An exposed phenylalanine lay at the heart of the site on the target, an LSM domain-containing protein from Euryarchaeota, where both chains of the starting antibody Fv met it. All structures and binding effects described here were computed, not measured.

Target sequence: MPAKRKYWDEFERNLGKLVEVHTFDGKVYRGFLSSYEEKHGNIYLERVKEKREIDGEERFEVVEGVGIAFRGHNVTRIIFLER

Starting heavy and light chains: VH: QVQLTESGPGLVAPSQSLSITCTVSGFSLTSYRDHWVRQPPGKGLEWLVVIGSSGSTDYNSALKSRLSISKDNSKSQVFLKMNSLQTDDTAMYYCARQFMDMYWGQGTTLTVSS VL: DIELTQSPATLSVTPGDSVSLSCRASQSVSMMLHWYQQKSHESPRLLIKYTDFLASGIPSRFSGSGSGTDFTLSINSVETEDFGMYFCQQSQQSPYTFGGGTKLEIK

The predicted pose of the binder on its target:
């Protein structure tokens, strides 16, 4: 079976679920996977929080706006947080 | 907007079977999960089963031998069957659709009595 | 099965008070803990998903915190519309069990 099909099957199973996205600039985001596009690998998250360090603690802070569209080539990995 | 409506028999005798229908409207997306949850009168909530839009299922193992979930996408309906009903199956039965948030129906009451 | 224990069973408060409701899991549920409100004769209403994410349309006076086994729902300045039952639910492991509930009532 093609590796790309198994890869995108995991995205389909996680629509509407909480995921964690890492980008090449070292930023980390958590949000709800609302859609994805296989052709360019684009990922759209809603209700996004960005990881920040505040007072020596890591916290996820709300990102204003409707959501974040990630260009596929800027994503280093995605972590599916739910089973 | 999104509306879920449960319909069922209301009153059923012990040892008989339950069949409840959840009808969904105002939802155009194709990726979601539909849950059944019950609540005995004056008591807490018990999760029963989920069916995904792909047809995959996961049952509460304590009830799995008596439960069956299915759906008809053309009618936007989800079906719950429960066999071998006993009086302690008396409860409000809810369907809920999961996509980002949870959308609950108003529930339908099942009474299991002679 | 993962058991969720909610405390207190009943909480009597005056509108304007700030309150915290506890949910404790018998084993780690990571951040897969959700909070519901249920008013008399109504369906459950999702308030908080995944520990601390507000559900759509929920006022900011509601917030969640915790991780692993200990979780808290906080209501800052309770309003008269907030009285009712509150349930936690975990989605870490099937069956997706609910807590026994906390009744929030007017003092």
């Amino acid at each position: 079976m093609p590796a790309k099909r198994k890869y995108w099957d995991e995205f389909e199973r996680n629509l509407g679920k909480l995921v964690e996205v890492h980008t090449f600039d070292g930023k980390v985001y958590r949000g709800f996977l609302s859609s994805y596009e296989e052709k360019h690998g684009n990922i759209y998250l809603e209700r996004v929080k960005e990881k920040r360090e505040i007072d020596g603690e890591e916290r996820f802070e709300v990102v204003e706006g409707v959501g974040i569209a990630f260009r596929g080539h800027n994503v280093t990995r995605i972590i599916f947080l739910e089973r | 907007q999104v509306q879920l409506t449960e319909s069922g028999p209301g009153l059923v005798a012990p040892s008989q079977s339950l069949s409840i229908t959840c009808t969904v409207s105002g939802f155009s997306l194709t990726s979601y999960r539909d849950h059944w949850v019950r609540q005995p009168p004056g008591k807490g909530l018990e999760w029963l089963v989920v069916i995904g839009s792909s047809g995959s299922t996961d049952y509460n193992s304590a009830l799995k031998s008596r439960l069956s979930i299915s759906k008809d996408n053309s009618k936007s309906q989800v079906f719950l069957k429960m066999n071998s009903l006993q009086t302690d199956d008396t409860a409000m039965y809810y369907c809920a659709r999961q996509f980002m948030d949870m959308y609950w129906g108003q529930g339908t009451t099942l009474t299991v009595s002679s | 099965d993962i058991e969720l224990t909610q405390s207190p069973a009943t909480l009597s408060v005056t509108p304007g008070d700030s309150v915290s409701l506890s949910c404790r899991a018998s084993q780690s549920v990571s951040m897969m803990l959700h909070w519901y409100q249920q008013k008399s004769h109504e369906s459950p209403r999702l308030l908080i998903k995944y520990t601390d994410f507000l559900a759509s349309g929920i006022p900011s006076r509601f917030s969640g915190s915790g991780s692993g086994t200990d979780f808290t729902l906080s209501i800052n300045s309770v309003e008269t519309e907030d009285f009712g039952m509150y349930f936690c639910q975990q989605s870490q492991q099937s069956p997706y069990t609910f807590g026994g509930g906390t009744k929030l009532e007017i003092k």

Numbering runs sequentially along each chain. The phenylalanine, target F32, sat on a surface of strands and loops that mixed uncharged residues (L15, G16, L18, L81) with charged ones (R30, E46, R47, K49, E82).

## Light M31I

The predicted consequence of light M31I for complex formation was a gain. In CDR-L1, methionine had packed against target L18, whereas isoleucine only grazed L18, R30 and L81. These lighter contacts did not explain the gain, although a stiffer, branched side chain may cost less to immobilize. The swap was carried forward.

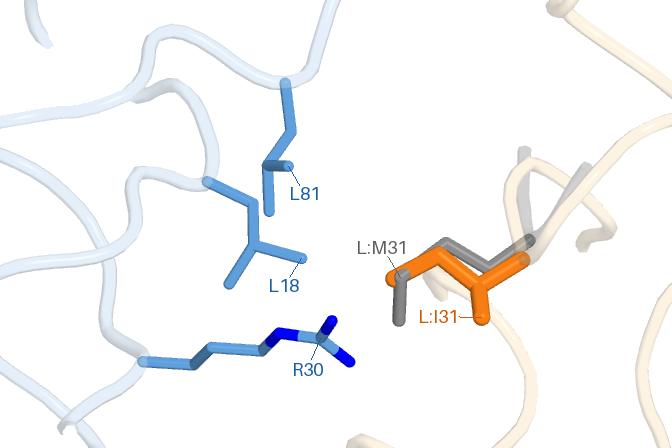
Light M31I beside target L18, R30 and L81, with the old side chain gray, the new one orange and target residues blue. Here and below, any dashes link polar atoms that lie close in one sampled model; the text follows the consensus of the predictions, so the two can differ.

## Heavy F99N

In the model, heavy F99N probably lowered affinity by a large margin. The CDR-H3 phenylalanine had rested on target L15 and G16, and with asparagine the complex could not be placed reliably. Glycine leaves the backbone exposed, and a small polar amide presumably covered it less well than a flat ring. F99 was retained.

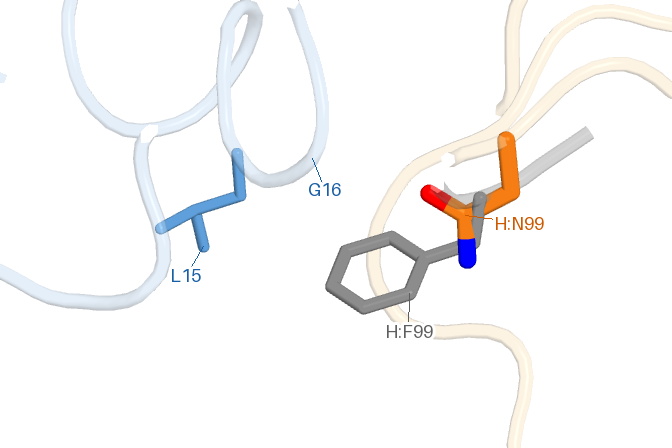
Heavy F99N with target L15 and G16.

## Light L54S

The light L54S variant was predicted to bind about as well as the best design so far. This CDR-L2 position formed a backbone hydrogen bond to target R47 with either residue, suggesting that the side chain mattered little. Added packing elsewhere, on target K17, E46 and E82, brought no clear benefit, and L54 stayed.

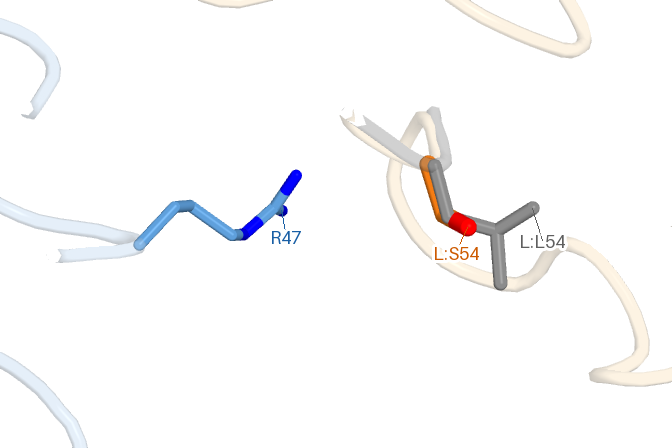
Light L54S with target R47.

## Light D52W

With light D52W, the best design so far was expected to remain much the better binder. The CDR-L2 aspartate had formed a salt bridge and a backbone hydrogen bond with target K49, and the variant gave no dependable binding geometry. Replacing the lysine's charge partner with a bulky neutral ring was the likely cause. The swap was dropped.

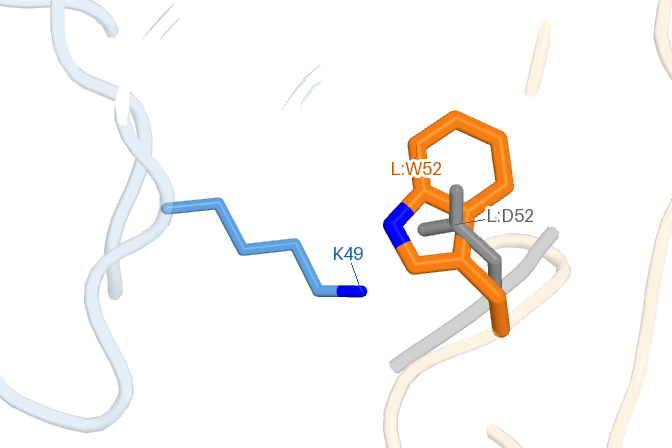
Light D52W with target K49.

## Light I31T

The light I31T variant's predicted affinity decreased sharply. Isoleucine had brushed target L18, R30 and L81, but threonine left the binding arrangement uncertain. Threonine is also branched, so its hydroxyl may have been the difficulty beside the target leucines. I31 was kept.

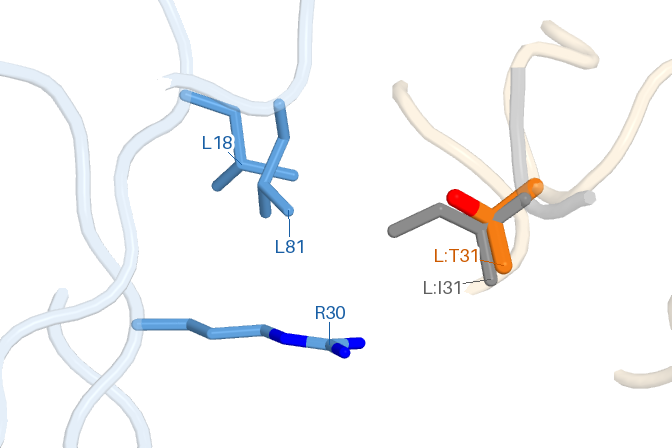
Light I31T with target L18, R30 and L81.

## Light L54R

The light L54R variant's affinity was estimated to be close to that of the best design so far. The backbone hydrogen bond to target R47 persisted, and the new arginine added no contact. Its tolerance so near another positive residue suggested that the side chain lay clear of the interface. The swap was not adopted.

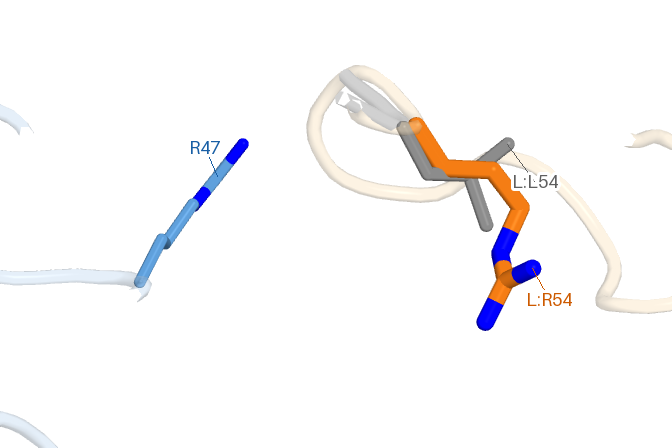
Light L54R with target R47.

## Light I31V

Light I31V made no clear difference to predicted complex formation, and I31 remained. Valine still skimmed target L18 and R30 but no longer reached L81. Elsewhere, light S91 gained a hydrogen bond to target E82, while backbone hydrogen bonds were lost between heavy M100 and target G16, light D52 and target K49, and light Q92 and target R83. Because valine is nearly the same size as threonine, the comparison pointed to nonpolar character as the main requirement here.

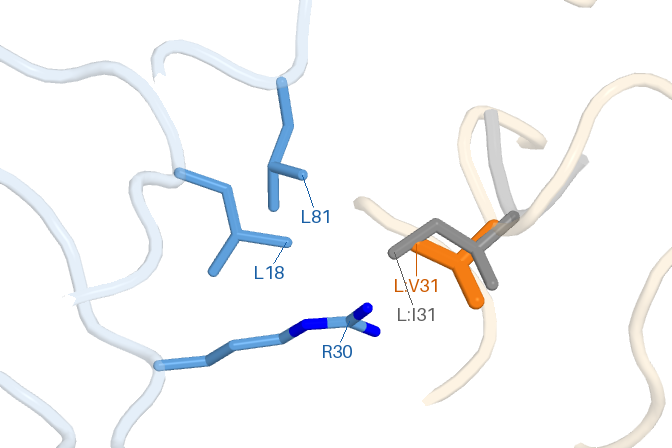
Light I31V with target L18, R30 and L81.

## Light L54V

According to the model, light L54V probably left affinity about the same. Valine preserved the backbone hydrogen bond to target R47, as serine and arginine had, which again implied a role for the main chain alone. L54 was retained.

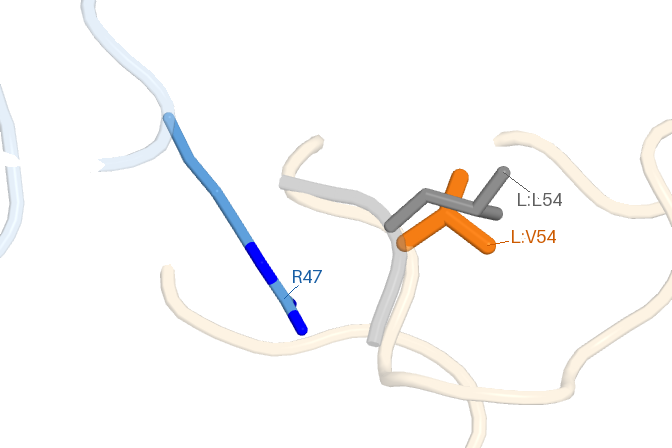
Light L54V with target R47.

## Light M32L

The light M32L variant was a better predicted binder than the best design so far, and replaced it. In CDR-L1, methionine had packed on target L81, whereas leucine lay against E82. Light I31 now packed on target R30, and light S91 both packed on and hydrogen-bonded to E82. The backbone hydrogen bonds lost with I31V were lost here too. Since that variant had shown a similar exchange of bonds without benefit, snugger packing around the compact leucine seemed the likelier explanation.

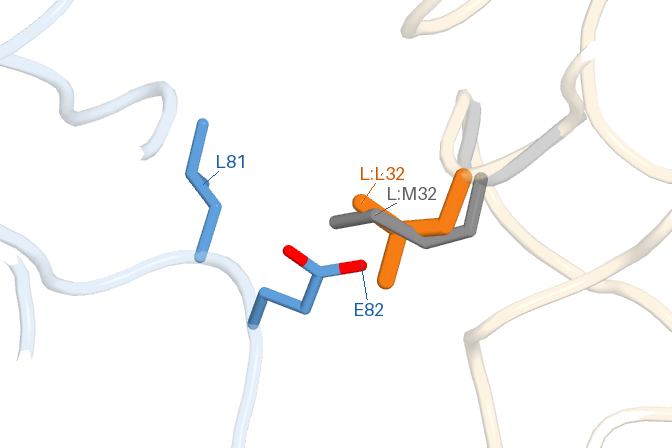
Light M32L with target L81 and E82.

## Heavy L29H

With heavy L29H, the best design so far was expected to be roughly matched. Neither leucine nor histidine at this CDR-H1 position made lasting contact with the target, consistent with the neutral result. The swap was not taken up.

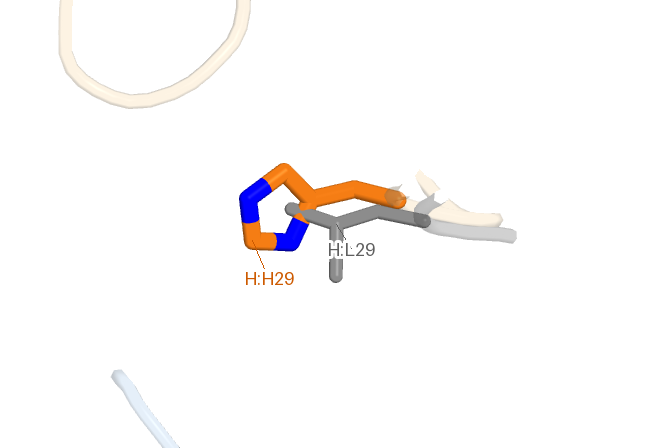
Heavy L29H, with no target residue near enough to be drawn.

## Heavy F99Y

The heavy F99Y variant's predicted affinity increased, and it became the best design so far. Tyrosine kept the ring packing on target L15 and G16. Heavy D101 gained a salt bridge with target R47, and the backbone hydrogen bonds of heavy M100 to G16 and light D52 to K49 returned. Light L54 lost its bond to R47, and light S91 its packing on E82. The added hydroxyl had no evident target partner, so the benefit may have come from a subtle repositioning of CDR-H3.

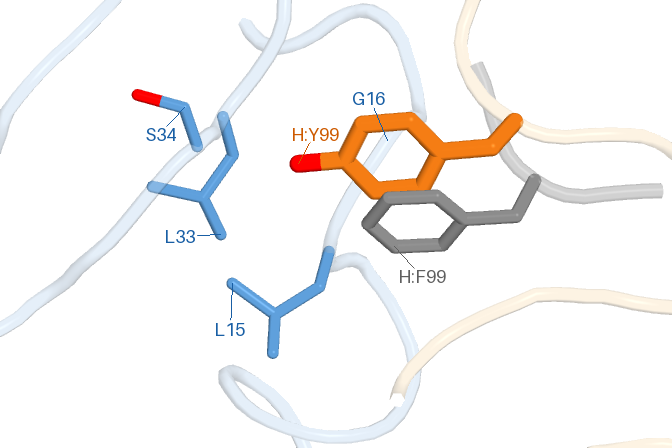
Heavy F99Y with target L15, G16, L33 and S34.

## Heavy M100I

The heavy M100I variant's affinity was estimated to be higher than that of the best design so far, and the swap was carried forward. The CDR-H3 methionine had packed on target G16, F32, S34 and E46, with a main-chain hydrogen bond to G16. Isoleucine gave up that bond and the S34 contact, kept the remaining packing and reached R47. A more rigid hydrophobic side chain may have fitted better between F32 and the aliphatic stems of E46 and R47.

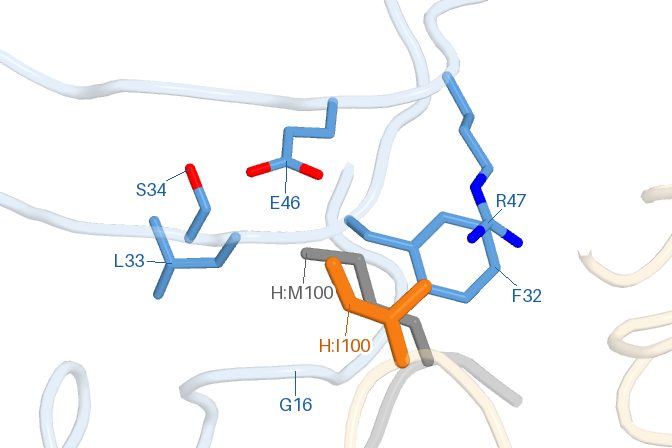
Heavy M100I with target G16, F32, L33, S34, E46 and R47.

## Heavy Y99K

For heavy Y99K, the computed effect on complex formation was a large loss. Where tyrosine had covered target L15 and G16, lysine only grazed G16. Heavy S31 also lost its hydrogen bond to the backbone of target E12, and heavy I100 its packing on E46. A flexible, charged chain appeared poorly suited to this uncharged patch, and Y99 stayed.

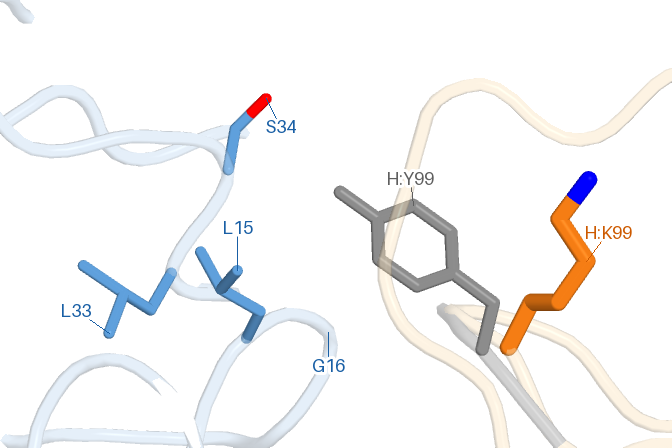
Heavy Y99K with target L15, G16, L33 and S34.

## Heavy Y99Q

The model indicated that heavy Y99Q probably lowered affinity, though less severely than lysine had. Glutamine likewise lost target L15 and made only slight contact with G16. The bond from heavy S31 to target E12 disappeared again, and heavy I100 no longer packed on G16. A neutral side chain thus seemed insufficient without the ring, and the swap was dropped.

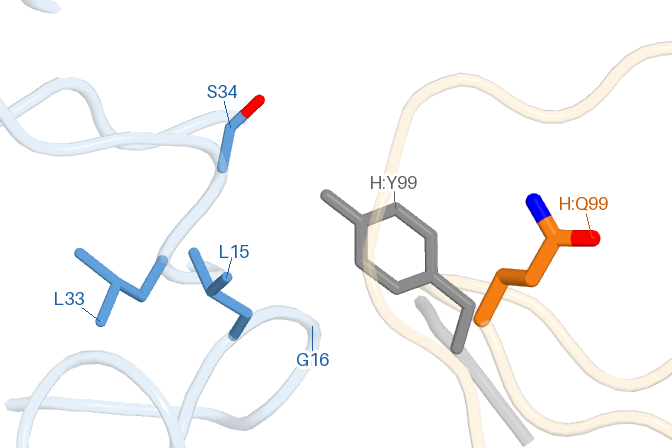
Heavy Y99Q with target L15, G16, L33 and S34.

## Light D52W on the updated design

The light D52W variant was again predicted to be a far worse binder than the best design so far. This time its contacts could be read: tryptophan kept the backbone hydrogen bond to target K49 and packed on target F60, but the salt bridge was gone. The new aromatic contact apparently could not compensate for the lost charge pair, and D52 was retained.

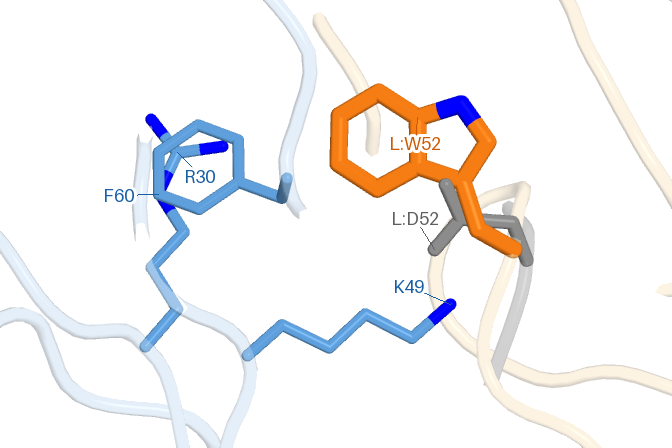
Light D52W with target R30, K49 and F60.

## The final design

The overall best design combined light M31I and M32L with heavy F99Y and M100I. It was predicted to bind far better than the starting design, and its interface was modelled with confidence.

Final heavy and light chains: VH: QVQLTESGPGLVAPSQSLSITCTVSGFSLTSYRDHWVRQPPGKGLEWLVVIGSSGSTDYNSALKSRLSISKDNSKSQVFLKMNSLQTDDTAMYYCARQYIDMYWGQGTTLTVSS VL: DIELTQSPATLSVTPGDSVSLSCRASQSVSILLHWYQQKSHESPRLLIKYTDFLASGIPSRFSGSGSGTDFTLSINSVETEDFGMYFCQQSQQSPYTFGGGTKLEIK

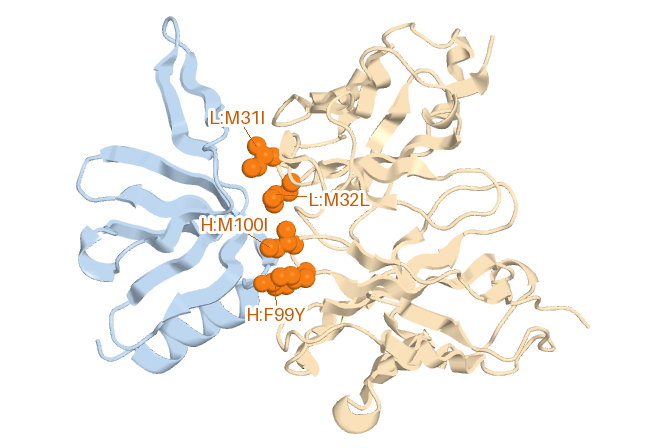
The whole final complex, with the target pale blue, the binder pale orange and side chains that differ from the start shown as orange spheres.

The predictions favored an aromatic ring at heavy 99 over target L15 and G16, preferably tyrosine, with isoleucine at heavy 100 against F32, E46 and R47. In the light chain, they favored a branched nonpolar residue at 31 (isoleucine or valine) beside target R30, leucine at 32 against L81 and E82, and aspartate at 52 paired with K49. Light Y50 and F53 covered target L18 and F32, while heavy D101 paired with R47 and light Y50 and S91 hydrogen-bonded to E82, although none of these positions was varied. Light 54 and heavy 29 tolerated the swaps tried without benefit. The changes to avoid, on these predictions, were a non-aromatic polar or charged residue at heavy 99, a polar residue such as threonine at light 31, and aromatic bulk in place of the negative charge at light 52.